User: The target is a DUF1653 domain-containing protein from Neisseriaceae.

Target sequence: MSSNETSKPTEGFYIEASFDRIIAKEKKDREGNTYKAYYVGVIVRTEEATSLYQLKTKSPELYTKYKSGDPLRVRVMPRAFKDFLYFTIVE

Starting nanobody, numbered sequentially: EVQLVESGGGLVQAGGSLRLFCAASGFTTSSSIMAWLRQAPGKRREWVALINFNDSTAYADSVKDRFTISRDNAKNTVSLQMNSLKPEDTAIYFCARIRFGFVALWGQGTQVTVSS

Predicted complex (target, then binder):
């Protein structure tokens, strides 16, 4: 069960997409203080459809250099919250 | 109309295997990230397996190496092969379509019961 190369660079769940924009959403903590949650909006185009995804990030500054349409490949981790499943970018 | 229908659940002895199926209508499964989640009695729903647009996959640690998610584009189905089942795997299993980074559509679920 060997691979042609080491398999380490492909570990994890990756989304390959085009960067769209950084999205900020206001949230409130338990004390009523507002804070912003940040997302990387991405577009995945297949032969049959265009799909939009919002990927939560703790580090929006890493994405300020991207322009709409730039290729992006990010590792994500799924998180469950109530009846929601969302993706958080790892890194 | 957009719909997900799960099937293949049942009663199985520990160590056994089951294969779950998720039939999609109203959209093509290859246009979305698809997932299996499960909910055991008295517990919150948890994710189990994911399959991406390019068929790459991810698994929860508790099922890694025992469960395999796959997609059949010709039948527009997603399946979950479950091997080496344990009583802890007892749950209702749901197929889900992920859009915008959120669960956009759930099936009704199929019960899996693993007896010791």
């Amino acid at each position: 069960m060997s691979s042609n190369e080491t398999s380490k660079p492909t570990e994890g769940f990756y989304i390959e997409a085009s960067f769209d924009r950084i999205i900020a959403k206001e949230k409130k903590d338990r004390e009523g203080n507002t804070y912003k949650a940040y997302y990387v909006g991405v577009i995945v185009r297949t032969e049959e459809a265009t799909s939009l995804y919002q990927l939560k990030t703790k580090s929006p500054e890493l994405y300020t250099k991207y322009k709409s349409g730039d290729p992006l490949r990010v590792r994500v981790m799924p998180r469950a919250f109530k009846d929601f499943l969302y993706f958080t970018i790892v890194e | 109309e957009v719909q997900l229908v799960e099937s293949g659940g049942g009663l199985v002895q520990a160590g056994g295997s089951l294969r779950l199926f998720c039939a999609a209508s109203g959209f093509t499964t290859s246009s979305s990230i698809m997932a299996w989640l499960r909910q055991a009695p008295g517990k919150r729903r948890e994710w189990v397996a994911l399959i991406n647009f390019n068929d790459s996959t991810a698994y929860a640690d508790s099922v890694k190496d025992r469960f395999t998610i796959s997609r059949d584009n010709a039948k527009n189905t997603v399946s979950l092969q479950m091997n080496s089942l344990k009583p802890e795997d007892t749950a209702i299993y749901f197929c889900a379509r992920i859009r915008f980074g959120f669960v956009a559509l759930w099936g009704q679920g199929t019960q899996v019961t693993v007896s010791s």

Reply: Every structure and binding outcome here comes from computation, not measurement.

User: The first design changes the binder's A to Y at position 35, S to V at 56 and T to I at 57. These only graze the target: A35 at L85, S56 at F13 and Y14, T57 at F13. What does this do to the interaction?

Reply: It is predicted to loosen, so the start remains the running best. No reliable pose emerges, leaving the cause unclear.

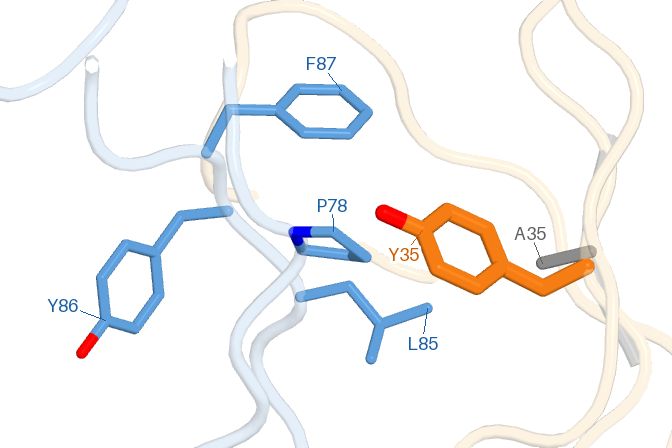
A to Y at position 35 near target L85 and F87, with the old side chain gray, the new orange and target residues blue. Each close-up shows one of several predicted models, with close polar atoms joined by dashes; the text follows the consensus of the predictions, so the two can differ.

User: What happens to binding with S to N at 56, I to L at 98 and F to A at 102? I98 contacts target Y53, L85 and F87; F102 touches Y86.

Reply: Predicted binding stays put, and nothing is kept. N56 hydrogen-bonds to target Y14's backbone, L98 retains L85 and F87, and A102 meets F84 and pairs backbones with L85. Gains may offset losses.

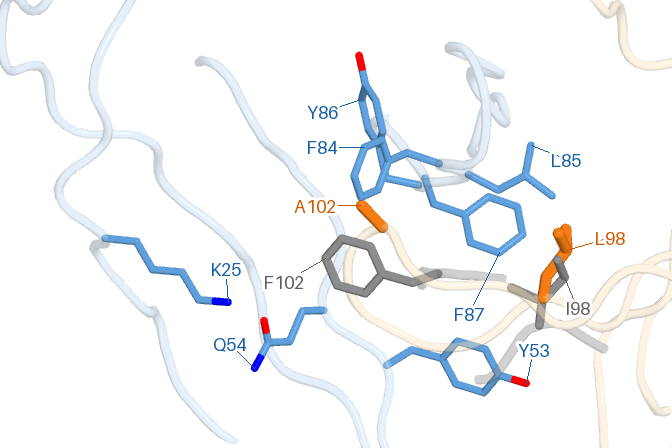
I to L at 98 and F to A at 102, near target F84 to F87.

User: N to T at 52, F to N at 53 and A to K at 58 would impair recognition. True? N52 contacts target F13 and Y14, F53 meets V44 and Y53, and A58 touches F13.

Reply: Not true; predicted recognition stays steady, and the start stands. T52 loses the hydrogen bond to target Y14, but N53 bonds to E16's backbone and K58 reaches P78, perhaps compensating.

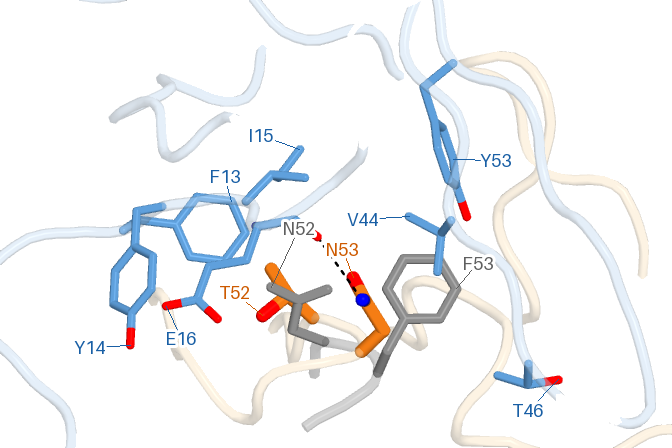
F to N at 53 and N to T at 52, near target Y14 and E16.

User: Say what N to T at 52 does alongside F to W at 53 and F to P at 100. F100 lies against target L52, pairing backbones with it.

Reply: Nothing notable; the modelled interaction holds, and none is kept. W53 adds target I15 and P100 touches L52 and Y53, possibly balancing the hydrogen bonds lost at 52 and 100.

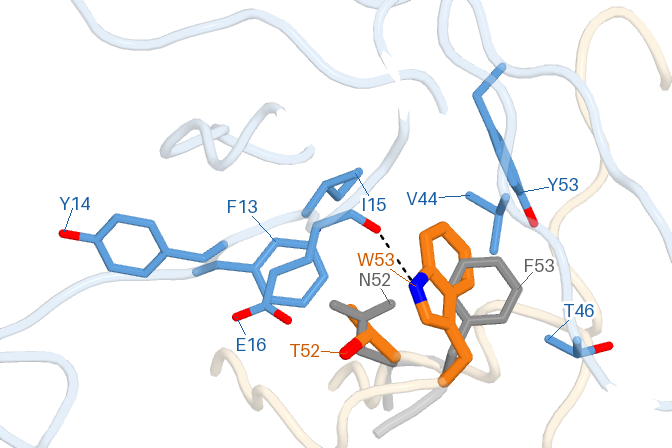
F to W at 53 and N to T at 52, near target F13 and I15.

User: What about I to T at 33, A to V at 58 and F to W at 100? I33 nestles among target F13, I15, Y53 and F87.

Reply: Predicted binding goes down, so these are dropped. There is no dependable pose, though polar threonine may suit that hydrophobic cluster poorly.

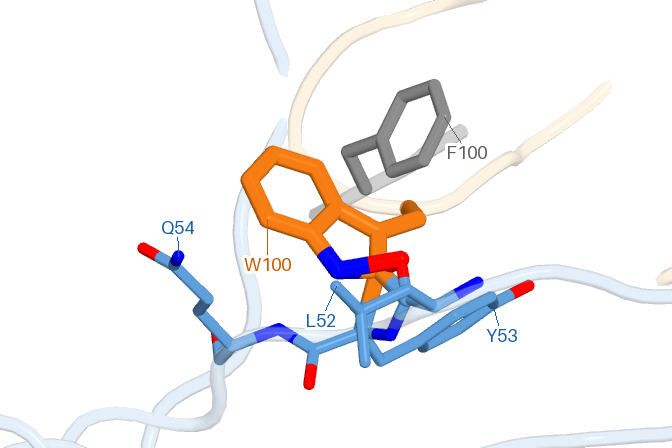
F to W at 100, near target L52 and Y53.

User: S to D at 30, S to R at 31 and I to L at 51 would impair recognition. True? S30 skims target T46 and E48, S31 hydrogen-bonds to S51, and I51 skims F13.

Reply: Not true; computed recognition is unchanged, and the start stays. R31 forms a salt bridge with target E48, but binder T28 loses that residue, perhaps cancelling the gain. D30 makes no lasting contact, and L51 still skims F13.

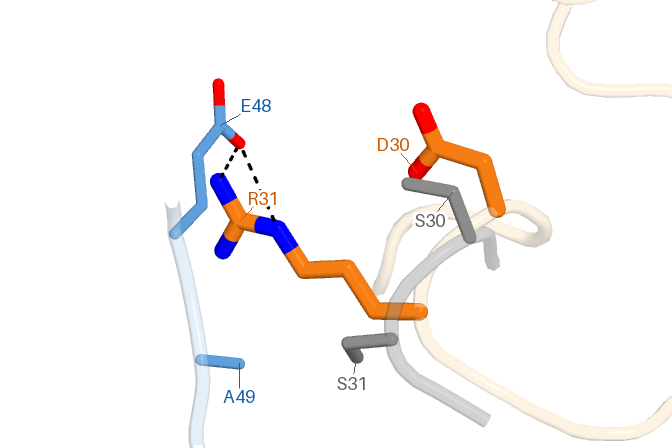
S to R at 31 and S to D at 30, near target E48.

User: Say what S to Y at 32 does. S32, in CDR1, just brushes target Y53.

Reply: It tightens the predicted interaction and becomes the running best. Y32 rests against target A49, while binder T28 and S31 gain hydrogen bonds to E48 and T46. The ring probably helps seat CDR1 against this loop.

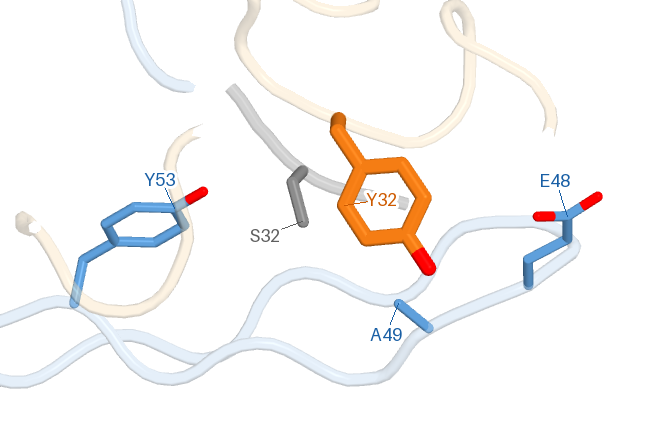
S to Y at 32, near target E48, A49 and Y53.

User: What happens with S to I at 31, L to W at 50 and G to Y at 101? S31 bonds to target T46 and E48, L50 touches F13 and P78, and G101 pairs backbones with L85.

Reply: Predicted binding falls sharply, and all are discarded. No credible pose remains; three larger side chains may overcrowd the interface.

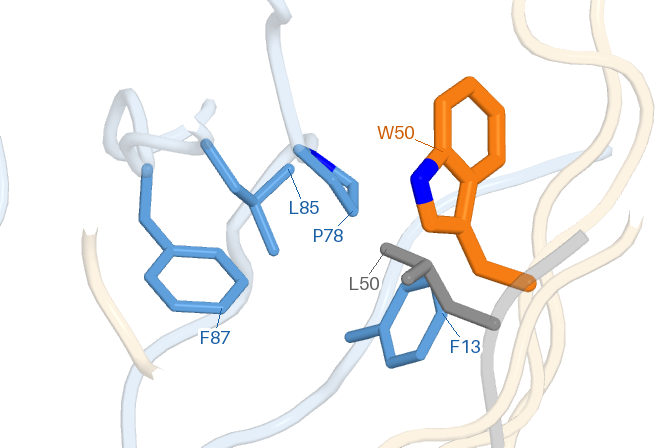
L to W at 50, near target F13, P78 and F87.

User: F to W at 53, F to N at 100 and A to L at 104 would impair recognition. True? F53 now touches target V44 and T46, F100 touches S51, and A104 has no stable contact.

Reply: Not true; predicted recognition improves, making this the running best. W53 extends to target I15 and Y53, N100 hydrogen-bonds to L52's backbone, and L104 stays clear. Broader packing and the added bond may both help, although W53 brought no gain in its earlier combination.

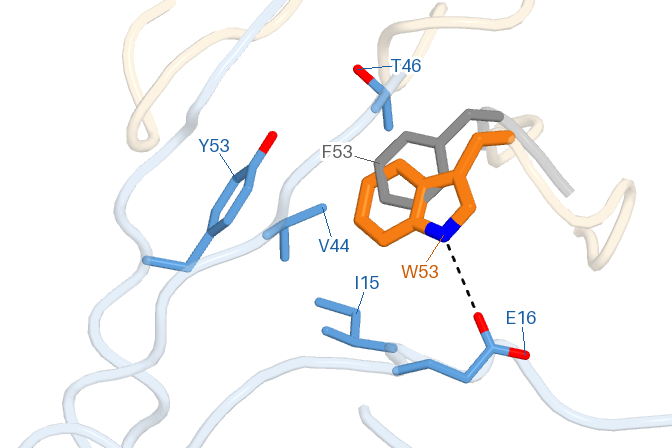
F to W at 53, near target I15, V44, T46 and Y53.

User: Say what N to S at 54, R to Q at 99 and G to L at 101 do. N54 hydrogen-bonds to target Y14 and E16; R99 grazes T50, S51 and Y53.

Reply: They loosen the modelled interaction and are dropped. S54 holds only target E16, Q99 still grazes, and L101 trades the L85 backbone pairing for Y53 and Q54. The lost hydrogen bonds may be responsible.

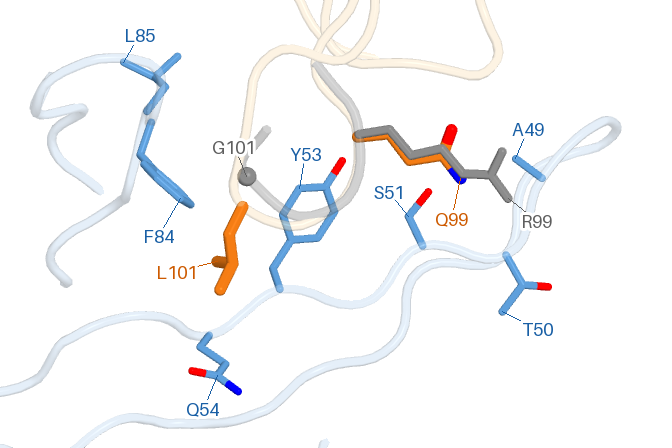
G to L at 101 and R to Q at 99, near target Y53, Q54 and L85.

User: What happens with T to Y at 28, T to L at 57 and N to Y at 100? T28 hydrogen-bonds to target E48, T57 brushes G12 and F13, and N100 bonds to L52.

Reply: Binding is expected to drop, so the running best stands. L57 changes little. Both tyrosines touch the same partners without the hydrogen bonds, probably a poor exchange.

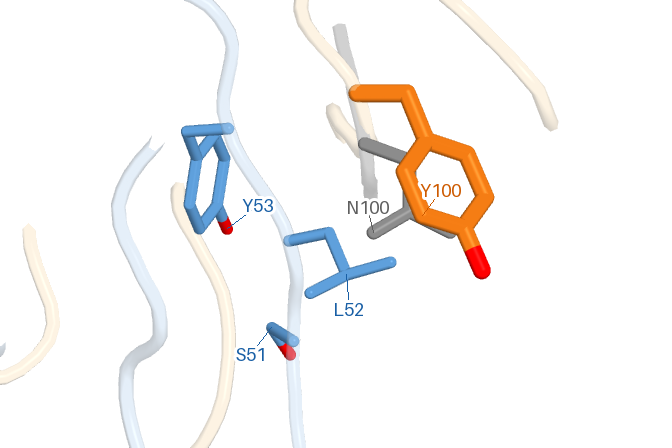
N to Y at 100, near target L52.

User: Y to F at 59, I to T at 98 and R to K at 99 would impair recognition. True? Y59 has no lasting contact, while I98 skims target Y53 and L85, and R99 skims T50, S51 and Y53.

Reply: Not true; predicted recognition improves greatly, giving a new running best. K99 hydrogen-bonds to target T50's backbone, and binder Y32 gains E48. T98 only skims L85, and F59 stays clear. Lysine may reach that backbone better than arginine, but no replacement is isolated here.

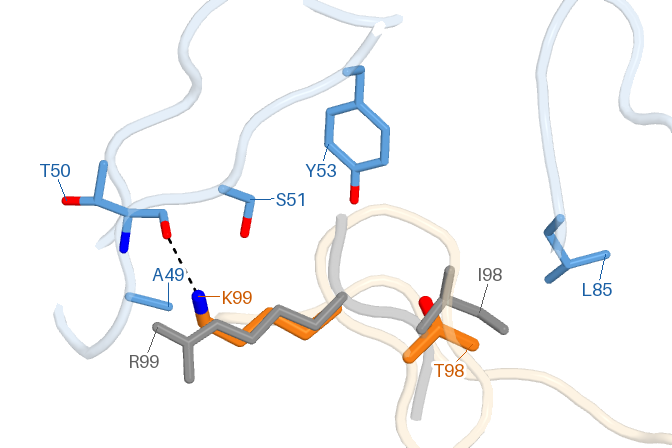
R to K at 99 and I to T at 98, near target T50 and L85.

User: Say what T to V at 98, G to L at 101 and V to R at 103 do. V103 touches target L85 and pairs backbones with D83.

Reply: They greatly loosen the predicted interaction and are discarded. V98 contacts target L85, L101 switches its pairing from L85 to L52, and R103 moves to F84. Binder K99 loses its bond, suggesting CDR3 has shifted.

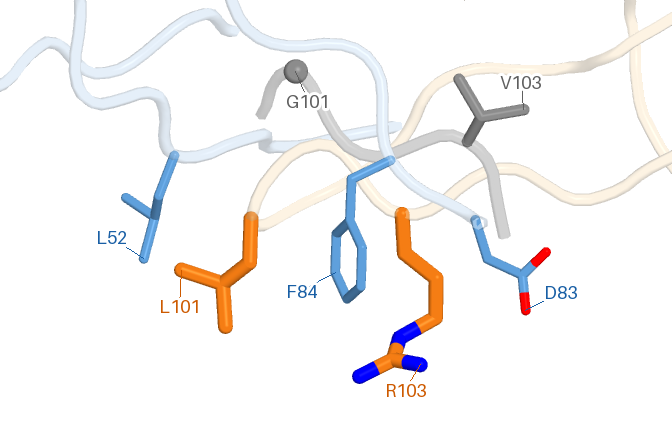
G to L at 101 and V to R at 103, near target L52, D83 and F84, with the old binder overlaid on the new pose.

User: What happens with N to S at 54, K to N at 99 and G to S at 101? These bond to target Y14 and E16, T50, and L85, respectively.

Reply: Computed binding drops steeply, and none is kept. S54 retains only target E16, while N99 and S101 hardly reach the target. Each loses a hydrogen bond to the target's backbone, which likely explains the fall.

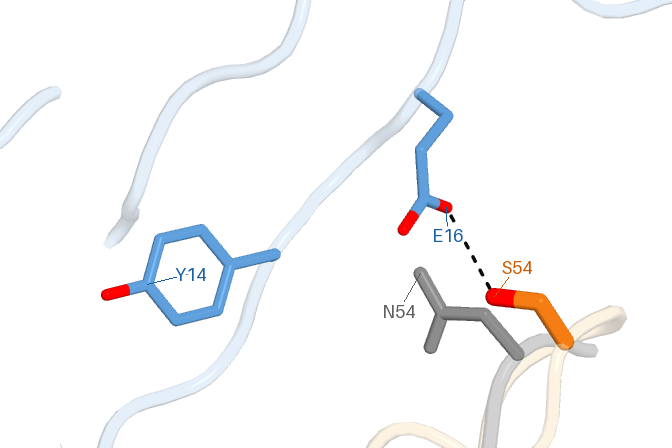
N to S at 54, near target Y14 and E16.

User: V to R at 103 alone, at target D83 and L85, would impair recognition. True?

Reply: True, predicted recognition is impaired, so valine stays. R103 lies against target F84, binder L104 takes over D83 and L85, and K99 loses T50. The long, charged side chain seems to push CDR3 out of register.

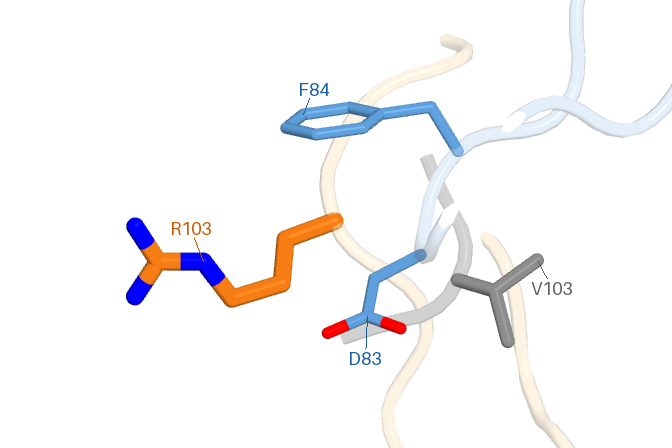
V to R at 103, near target D83 and F84, with the old binder overlaid on the new pose.

User: Say what N to Y at 52, W to Y at 53 and T to M at 57 do. N52 contacts target F13 and Y14, W53 contacts I15, E16, V44 and T46, and T57 brushes G12 and F13.

Reply: The predicted interaction loosens drastically, so they are dropped. With no trustworthy pose, crowding by Y52 is only a guess.

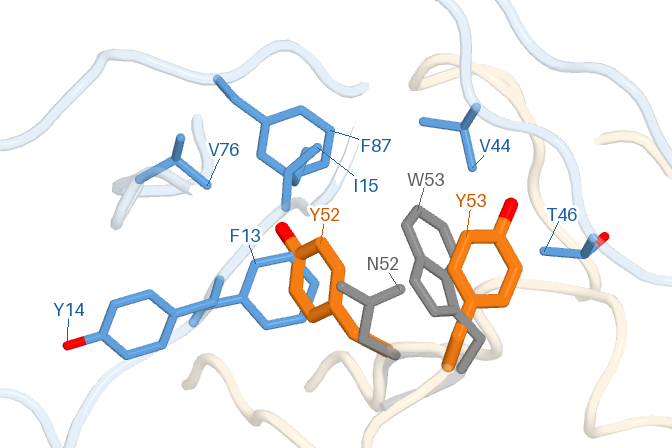
W to Y at 53 and N to Y at 52, near target F13, Y14 and I15, with the variant overlaid on the earlier pose.

User: What happens with F to G at 102? F102 now rests against target F84.

Reply: Predicted binding plunges, so phenylalanine stays. G102 only grazes target F84 and L85, and binder K99 and N100 lose their hydrogen bonds. Alanine was tolerated in an earlier combination, so glycine's flexibility may matter as well as the missing ring.

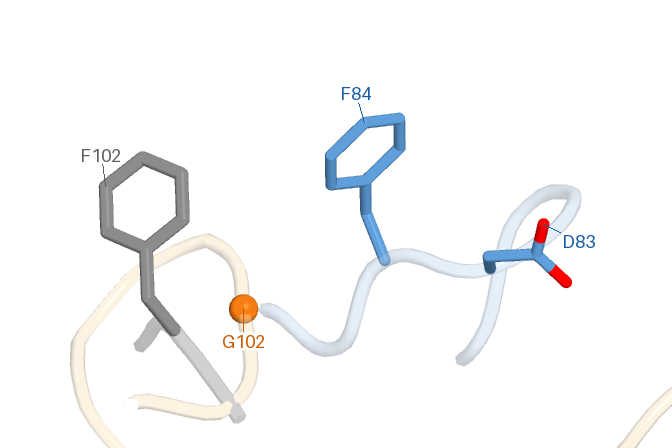
F to G at 102, near target D83 and F84.

User: T to V at 98 alone, where T98 skims target L85, would impair recognition. True?

Reply: True, modelled recognition suffers, so threonine stays. V98 sits more closely against target L85, but binder Y32 loses E48 and W53 loses its bond to E16. Local contacts don't explain those distant losses.

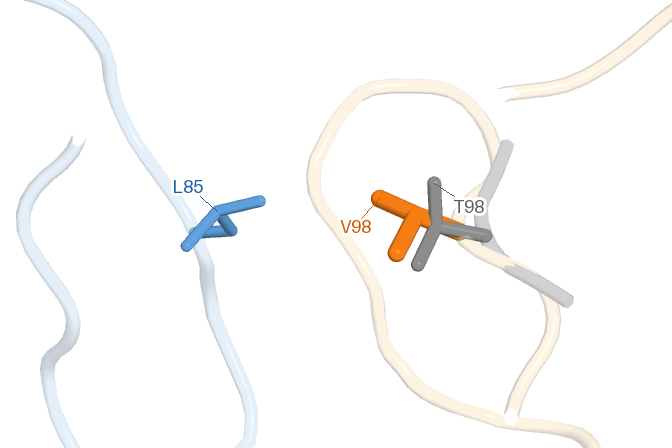
T to V at 98, near target L85.

User: Which design is best overall, and what does this target want?

Reply: The best carries Y32, W53, F59, T98, K99, N100 and L104, and is predicted to bind far better than the start, with a confidently modelled interface.

Final sequence: EVQLVESGGGLVQAGGSLRLFCAASGFTTSSYIMAWLRQAPGKRREWVALINWNDSTAFADSVKDRFTISRDNAKNTVSLQMNSLKPEDTAIYFCARTKNGFVLLWGQGTQVTVSS

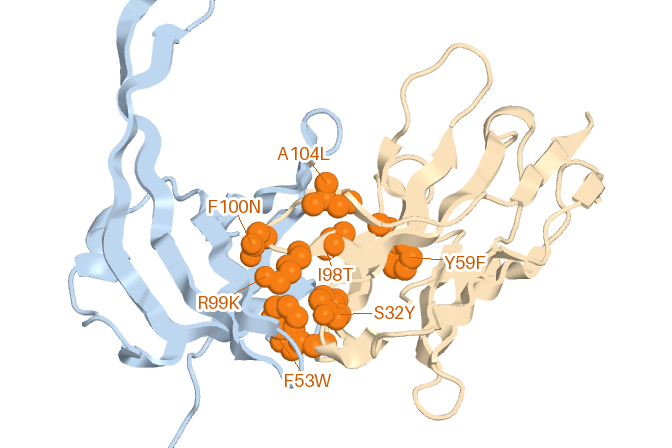
The final complex, target pale blue and binder pale orange, with side chains changed from the start as orange spheres.

The predictions favor a hydrophobic center, with binder I33, W47 and L50 covering target F13, Y53, P78, L85 and F87. Around it, they favor hydrogen bonders: binder T28 and S31 at target T46 and E48, N52 and N54 at Y14 and E16, and K99 and N100 at the backbone of T50 and L52.

Single replacements support tyrosine over serine at binder position 32, threonine over valine at 98, phenylalanine over glycine at 102 and valine over arginine at 103. Support for W53 and G101 comes only from combinations, though every design replacing G101 fares worse. The predictions argue against trading hydrogen bonds for bulk, or disturbing CDR3's backbone pairing with target D83 and L85.